User: The target is a DUF674 family protein from Trifolieae.

Target sequence: MVVRVLRRKSNKQILFVEADDDFADLVFSFLTFPLGSVLHILQGFSFISCFDNLYKSVTELSSDKCLRSQLMKDRLTIPMISIQSELRNQILPIPKNNYKEKSMSYQFVDPKSPISGGYARAPLTFMVTDELVVTPMSSIDGISYLERMKVPLSDVEEMVVNIGQKEGLSILRASLTSKSALTNGLNQYIG

Starting binder sequence: GEKEKRLAIIAELQGVAKIIKKILLDLLFPGENDDPKSRQKVIENFDKMDKQFTDLYEKVANQ

Folding the sequences together gives this model.
Amino acid sequence: MVVRVLRRKSNKQILFVEADDDFADLVFSFLTFPLGSVLHILQGFSFISCFDNLYKSVTELSSDKCLRSQLMKDRLTIPMISIQSELRNQILPIPKNNYKEKSMSYQFVDPKSPISGGYARAPLTFMVTDELVVTPMSSIDGISYLERMKVPLSDVEEMVVNIGQKEGLSILRASLTSKSALTNGLNQYIG
Amino acid sequence: GEKEKRLAIIAELQGVAKIIKKILLDLLFPGENDDPKSRQKVIENFDKMDKQFTDLYEKVANQ
Repeated sequence: MVVRVLRRKSNKQILFVEADDDFADLVFSFLTFPLGSVLHILQGFSFISCFDNLYKSVTELSSDKCLRSQLMKDRLTIPMISIQSELRNQILPIPKNNYKEKSMSYQFVDPKSPISGGYARAPLTFMVTDELVVTPMSSIDGISYLERMKVPLSDVEEMVVNIGQKEGLSILRASLTSKSALTNGLNQYIG
Repeated sequence: GEKEKRLAIIAELQGVAKIIKKILLDLLFPGENDDPKSRQKVIENFDKMDKQFTDLYEKVANQ
């Protein structure tokens, strides 16, 4: 999949990614471990801030305009003790028969599998920030974000980046270990 | 009652978080020496979450 990265020239901080539903579904899939259930009971306050931001983003996104349905939103945010999906086109190399307890099963969900159908509504453009805040994107939203961050347009570069398995795993690792999932997870693949 | 139900849910999700920790560590660090600093950071963050569940359990138990 391909995304448009906006990065600060001066320090190589990735400000946000502009992407379609494919990338939105990739980052939403991080909630399917089922971390969404865990974050639900913690009310979105964990020590993994990128996941707190991602959970909050999904709760704030419209289930009829930005997500495919209320059912798909609920799968990301509400406890489901037994969730299983068959995944055909996994970007991340997760075994199909993930670790199971007798009364429950856990599986990392490929957002583009024929079974899941994805979480994000298509066609739609999303803005994904370095801290994994996900919002629907318009051209005004990107400019407004840069103004709030006090980043001059002259310090902004943009580039098109391919996202495959290693990039997806790197973003996941960075999101679990830092507040800067894109800067720390994607920069080594850009140059 | 409702208190015992909430306590059971908290304990169950604490167990789920421990399983998620194992799955993610195996996924992201399949070799024993793969990026040990990042591996340790993931462990620490999940250990903080585990304490958060323990604190929540005690708070509900003492209501």

All structures and effects on binding here are computed, not measured.

Binder Leu56, in helix 2, only grazes target Ile41. Is binding impaired by Leu56Phe?

Model: No, predicted binding is preserved. The larger ring rests against target Ile41, but the added contact brings no clear benefit. The starting sequence remains the working design.

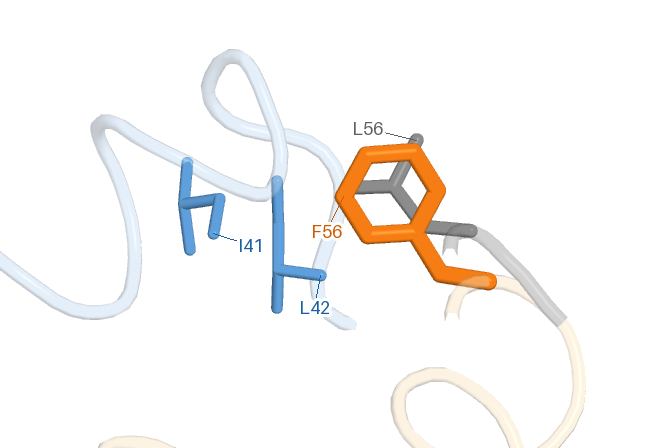
Leu56Phe beside target Ile41 and Leu42, with the old side chain gray, the new one orange and target residues blue. These views use one predicted model apiece and draw its polar contacts as dashes; the text follows the consensus of the predictions, so the two can differ.

User: Binder Leu13, in helix 1, lies against target Ile41. How would binding shift with Leu13Gln?

Model: It is predicted to strengthen. Glutamine still touches target Ile41 and adds a hydrogen bond to target Ser37, so it probably suits a spot that is part greasy and part polar. Contact with target Val38 also passes from binder Met49 to binder Val16. This candidate becomes the working design.

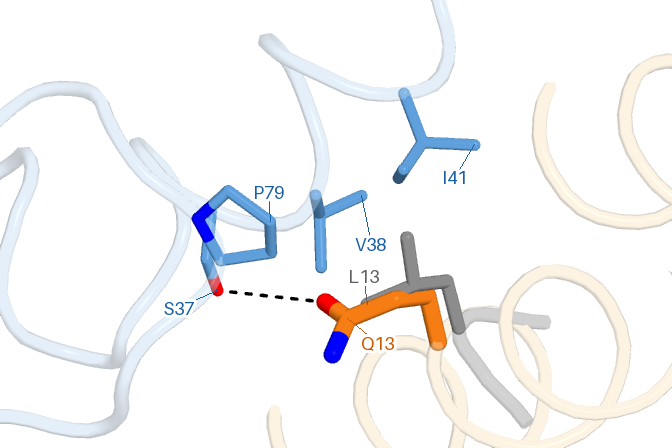
Leu13Gln with target Ser37, Val38, Ile41 and Pro79.

User: Phe29, in the binder's loop, leans on target Arg173. Tell me plainly whether Phe29Asp helps or harms binding.

Model: It harms predicted binding, and the mutation is dropped. No reliable bound structure emerges. An acid might seem a natural partner for arginine, but losing the ring's broad face may cost more than the charge repays.

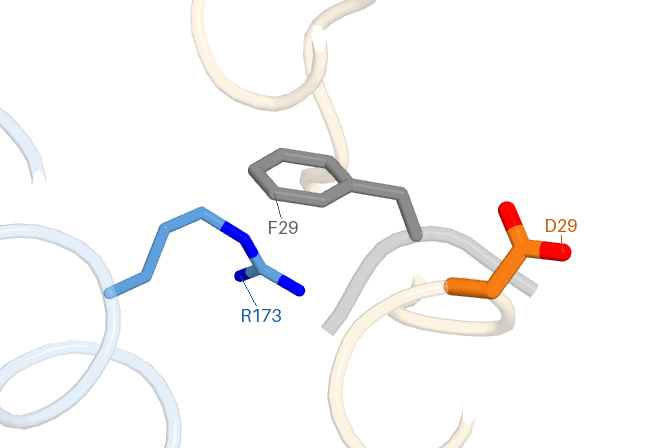
Phe29Asp near target Arg173.

User: Binder Leu28 touches target Leu169, Leu172 and Arg173, with a backbone hydrogen bond to that arginine. Does Leu28Ser do anything to binding at all?

Model: Yes, it weakens predicted binding, so leucine stays. The binder cannot be placed with confidence, but serine is probably too small and polar to cover these target leucines from the end of helix 1.

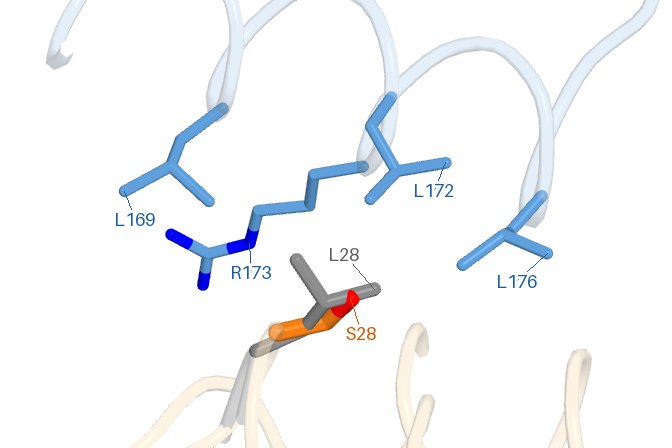
Leu28Ser with target Leu169, Leu172, Arg173 and Leu176.

User: Binder Leu24, in helix 1, contacts target Phe33 and Leu176. Is binding impaired by Leu24Val?

Model: Yes, it is predicted to be impaired. Valine only brushes target Leu176, and target Phe33 loses contact with both this position and binder Ile23. The shorter side chain apparently cannot span the hydrophobic patch. Leu24 is kept.

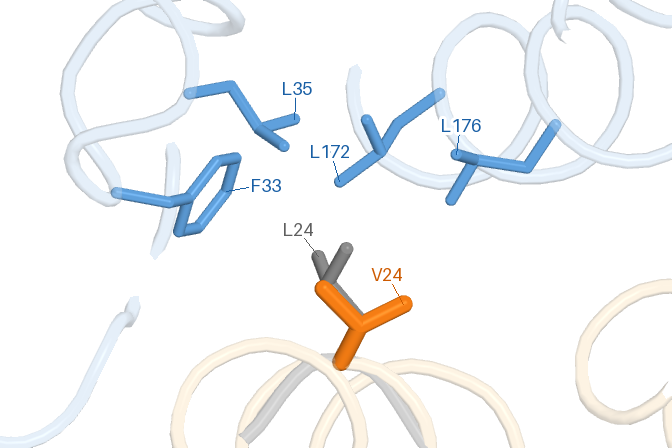
Leu24Val among target Phe33, Leu35, Leu172 and Leu176.

User: One helical turn earlier, binder Ile20 meets target Phe33, Pro34 and Leu35. How would binding shift with Ile20Ala?

Model: It is expected to strengthen greatly. Alanine still touches target Phe33 and Leu35, while binder Leu24 now reaches target Leu172. A small side chain here probably lets the helix settle more snugly. The mutation joins Leu13Gln in the working design.

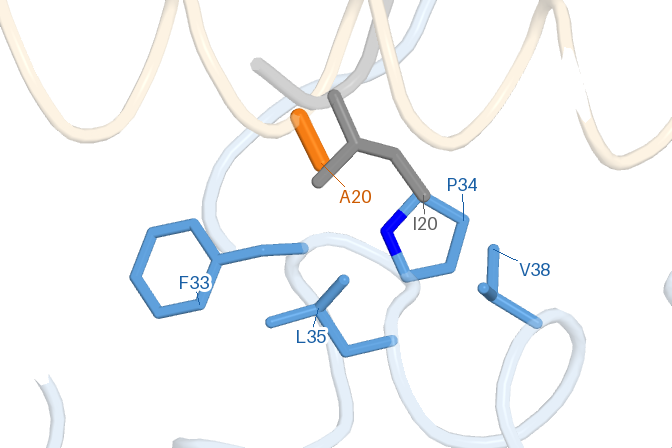
Ile20Ala with target Phe33, Pro34, Leu35 and Val38.

User: Binder Leu27 touches target Phe33 and Leu169. Binder Gln52 touches target Leu42 and Phe47 and hydrogen-bonds to the backbone of target Phe45. Does Leu27Phe/Gln52Lys help or harm?

Model: It harms predicted binding, and neither mutation is kept. Lysine preserves the glutamine's contacts, while phenylalanine adds target Leu92, Pro93, Ile94, Pro95 and Leu172. However, binder Ala20, Leu24 and Leu28 lose target Phe33, Leu172 and Leu169, respectively. The ring may gain its contacts at its neighbors' expense, though the lysine could also be responsible.

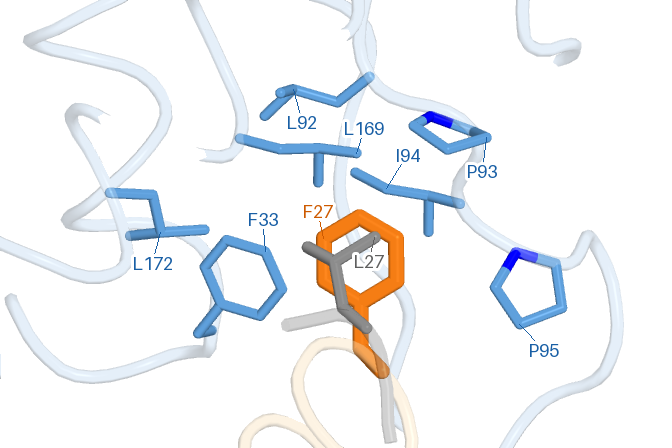
Leu27Phe with target Phe33, Leu92 through Pro95, Leu169 and Leu172.

User: Binder Glu12, in helix 1, currently rests on target Pro93. Does Glu12Gln do anything to binding?

Model: Not really, it is predicted to be neutral. Glutamine makes no lasting target contact, suggesting that neither the charge nor the contact matters much. The working design keeps Glu12.

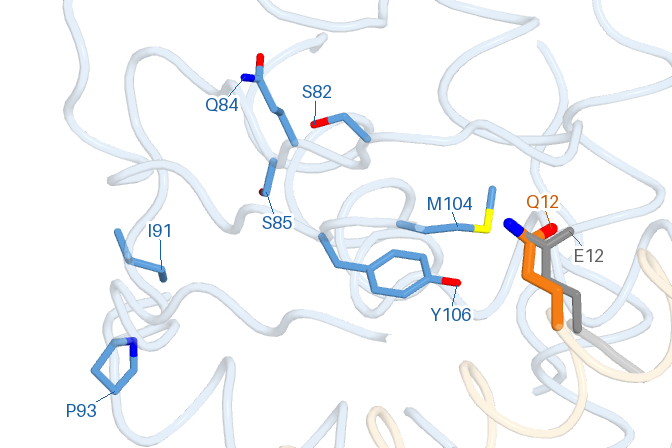
Glu12Gln with nearby target residues, including Pro93, Met104 and Tyr106.

User: Binder Leu24 now sits against target Phe33, Leu172 and Leu176. Is binding impaired by Leu24Arg?

Model: Yes, severely, according to the prediction. There is no trustworthy bound arrangement to inspect, but burying a long, charged side chain among hydrophobic residues is likely to be costly. The candidate is set aside.

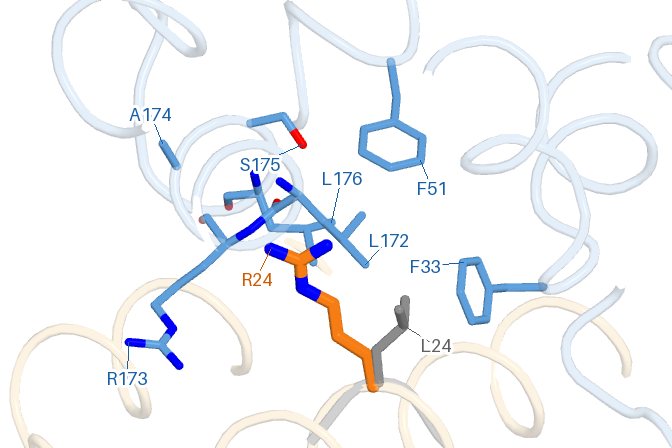
Leu24Arg overlaid on the working design's pose, near target Phe33, Phe51, Leu172 and Leu176.

User: Binder Ala17 touches target Val38, and binder Leu24 has those same hydrophobic partners. How would binding shift with Ala17Met/Leu24Tyr?

Model: It is predicted to weaken sharply, so both are discarded. Methionine stays on target Val38. Tyrosine keeps the leucine's partners, adds target Leu35 and Phe51, and hydrogen-bonds to the backbone of target Phe30. Yet binder Ala20 loses target Phe33, and binder Phe46 loses target Ile48. Extra bulk at either position may disturb the fit of both helices.

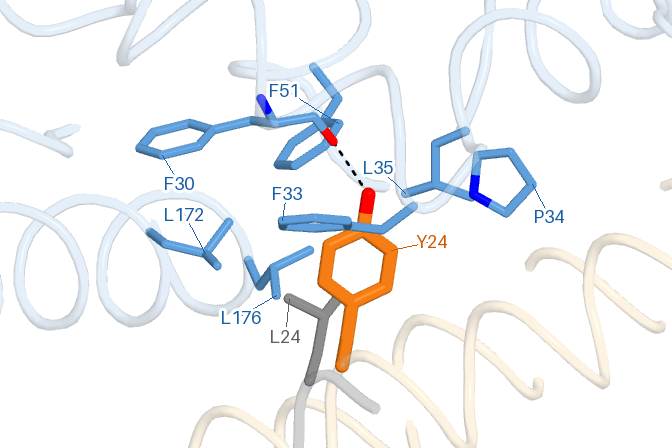
Leu24Tyr with target Phe30, Phe33, Leu35, Phe51, Leu172 and Leu176.

User: Back at binder Phe29, which lies on target Arg173, tell me whether Phe29Leu helps or harms.

Model: It greatly harms predicted binding and is not adopted. Leucine finds no stable contact with the target. Being hydrophobic seems insufficient here, perhaps because arginine's flat, charged end favors an aromatic face.

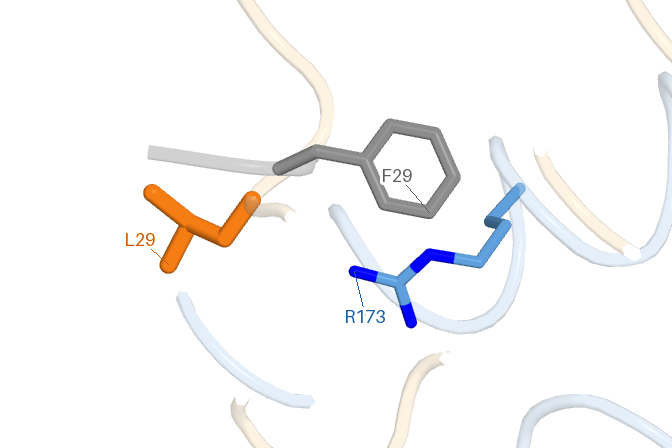
Phe29Leu beside target Arg173.

User: Binder Gln13 hydrogen-bonds to target Ser37 and touches target Ile41. Binder Phe53, in helix 2, covers target Val38, Ile41 and Leu42. Does Gln13Leu/Phe53Trp do anything to binding?

Model: Yes, modelled binding becomes much weaker. Leucine keeps target Ile41 but gives up the hydrogen bond, while tryptophan retains the old ring's partners. Binder Ile9, Ala20 and Gln52 lose target Ile41, Phe33 and Leu42, respectively. Undoing Leu13Gln probably contributes, and tryptophan's own effect cannot be separated out. The working design is unchanged.

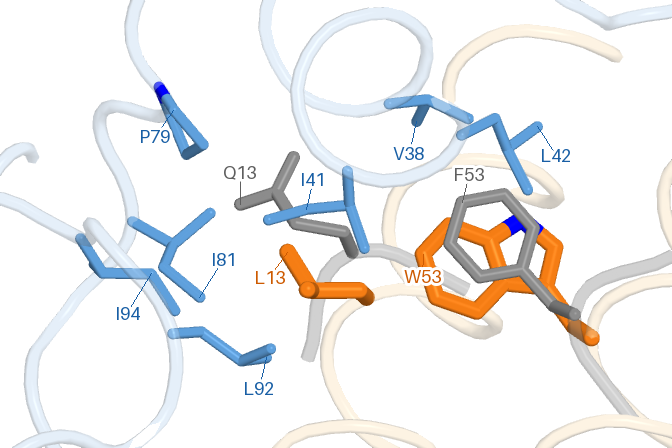
Gln13Leu/Phe53Trp with target residues including Val38, Ile41, Leu42 and Pro79.

User: Binder Ala17 faces target Val38 from helix 1. Is binding impaired by Ala17Tyr alone?

Model: Yes, the predicted loss is large. Tyrosine still touches target Val38, and binder Gln13, Ile19 and Met49 pick up target Pro79, Glu101 and Ser46, respectively. But binder Ala20 and Phe46 again lose target Phe33 and Ile48, as with Ala17Met/Leu24Tyr. Bulk here probably shifts how the binder sits, and alanine stays.

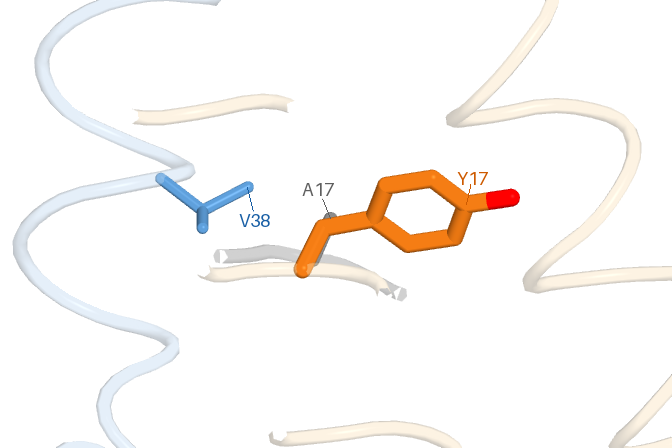
Ala17Tyr next to target Val38.

User: Binder Ile9, in helix 1, touches target Ile41, and binder Phe29 touches target Arg173. How would binding shift with Ile9Leu/Phe29Tyr?

Model: It is predicted to strengthen, and both mutations enter the working design. Each new residue keeps the same partner, so the contacts don't explain the gain, and neither mutation can take sole credit. Tyrosine does fit the apparent preference for a ring beside that arginine.

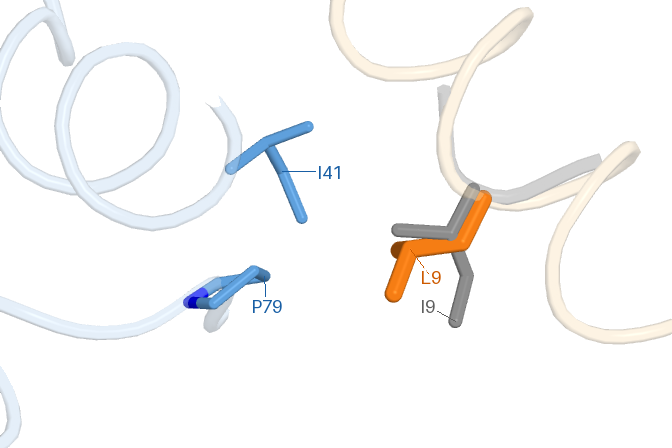
Ile9Leu with target Ile41 and Pro79.

User: Binder Glu12 now just skims target Met104, while binder Leu27 contacts target Phe33, Pro93 and Leu169. Plainly, does Glu12Pro/Leu27Gly help or harm?

Model: It harms predicted binding badly, leaving the binder's placement uncertain. Proline and glycine both tend to destabilize helices, and glycine also removes a hydrophobic side chain from the interface. Either could be responsible, and neither is carried forward.

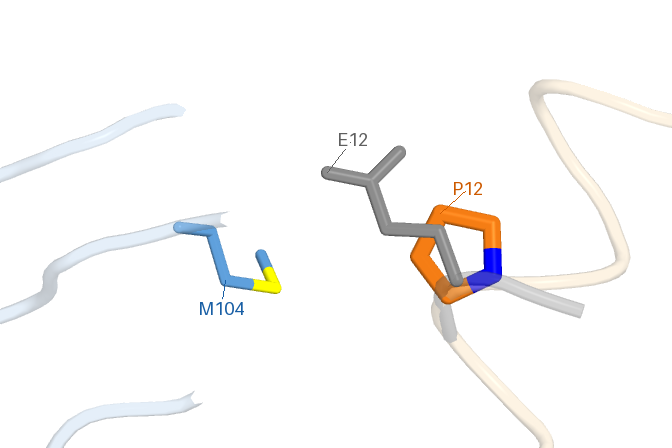
Glu12Pro overlaid on the working design's pose, near target Met104.

User: Binder Ala20 nestles against target Phe33 and Leu35. Does Ala20Tyr do anything to binding at all?

Model: Yes, it is predicted to weaken it greatly. Tyrosine keeps those partners and hydrogen-bonds to the backbone of target Phe30. However, binder Ile23 and Leu27 lose target Phe33, and binder Met49 loses target Val38. Since alanine also outperforms isoleucine, space here is probably tight. Ala20 remains.

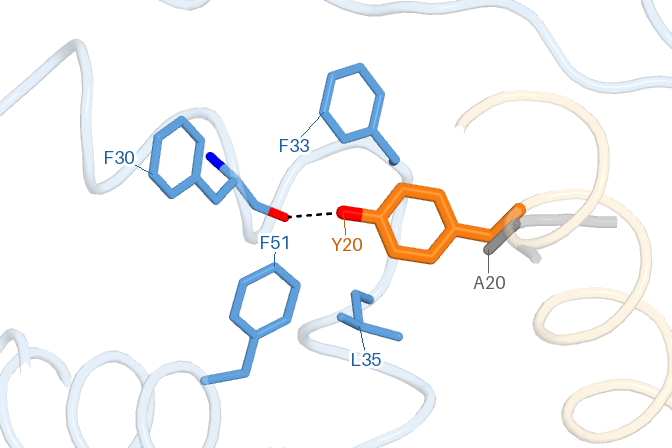
Ala20Tyr among target Phe30, Phe33, Leu35 and Phe51.

User: Binder Ile23, in helix 1, touches target Phe33, Tyr99 and Phe108. Is binding impaired by Ile23Thr?

Model: No, it is expected to stay about the same. The smaller, more polar threonine keeps only target Phe33, which suggests the other aromatic contacts add little. The working design retains isoleucine.

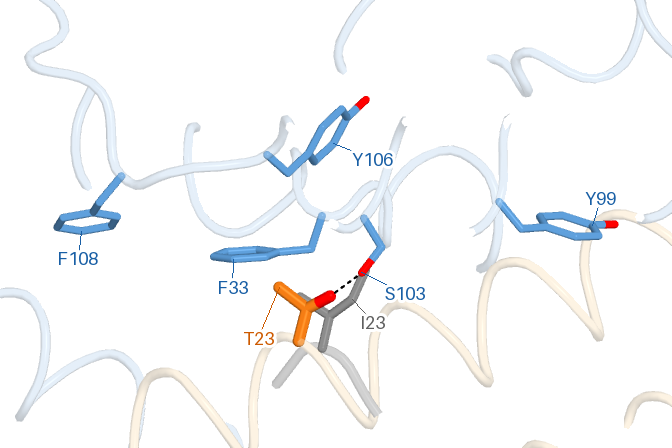
Ile23Thr with target Phe33, Tyr99, Tyr106 and Phe108.

User: Binder Leu24 still contacts target Phe33, Leu172 and Leu176. How would binding shift with Leu24Gln?

Model: Predicted binding falls steeply, so leucine stays. Glutamine hydrogen-bonds to the backbone of target Phe33 but packs only against target Leu176. Binder Ala20 trades target Phe33 for Pro34, and binder Gln52 loses target Phe47. The hydrogen bond probably cannot repay burying a polar group and losing hydrophobic contact.

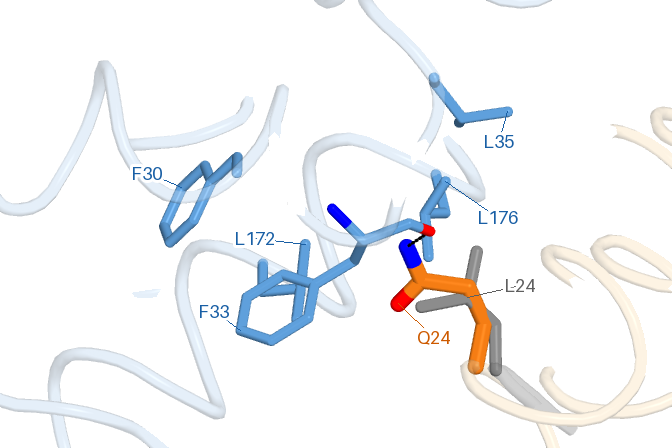
Leu24Gln with target Phe30, Phe33, Leu35, Leu172 and Leu176.

User: Which candidate is best overall?

Model: The one carrying Ile9Leu/Leu13Gln/Ile20Ala/Phe29Tyr. Its predicted binding is far better than the starting binder's, and its interface is modelled with confidence.

Its sequence: GEKEKRLALIAEQQGVAKIAKKILLDLLYPGENDDPKSRQKVIENFDKMDKQFTDLYEKVANQ

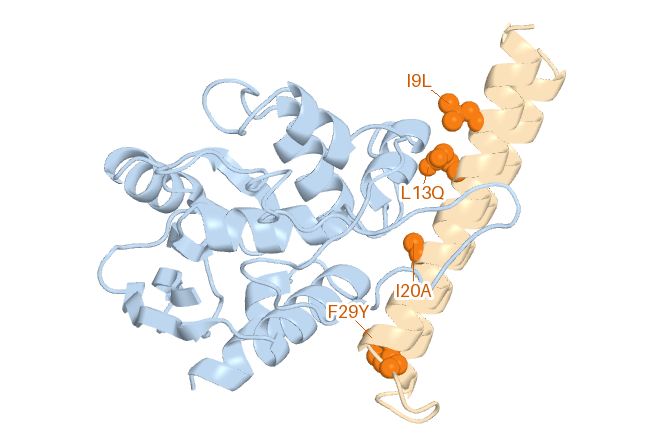
The whole final complex, with the target pale blue, the binder pale orange and side chains that differ from the start as orange spheres.

User: What does this target want from a binder?

Model: The predictions favor a closely fitting, mostly hydrophobic face. On binder helix 1, that means alanine at 17 and 20, facing target Val38, Phe33 and Leu35, followed by leucines at 24, 27 and 28 covering target Phe33, Leu169, Leu172 and Leu176. Binder Leu24 outperforms shorter, polar and charged replacements, whereas the case for Leu27 rests on paired mutations.

They also favor glutamine at binder position 13, hydrogen-bonding to target Ser37, and an aromatic ring at 29 against target Arg173. On helix 2, binder Phe46, Met49 and Phe53 cover target Leu35, Val38, Ile41, Leu42 and Ile48, while binder Asn45 and Gln52 hydrogen-bond to the target backbone, though no candidate isolates their contributions. Binder positions 12, 23 and 56 tolerate the single mutations tried.

The predictions argue against bulk at binder positions 17 and 20, polar side chains at 24 and 28, losing the ring at 29, and probably helix-breaking residues in helix 1. They favor preserving the fit around target Phe33 over adding contacts with a larger side chain.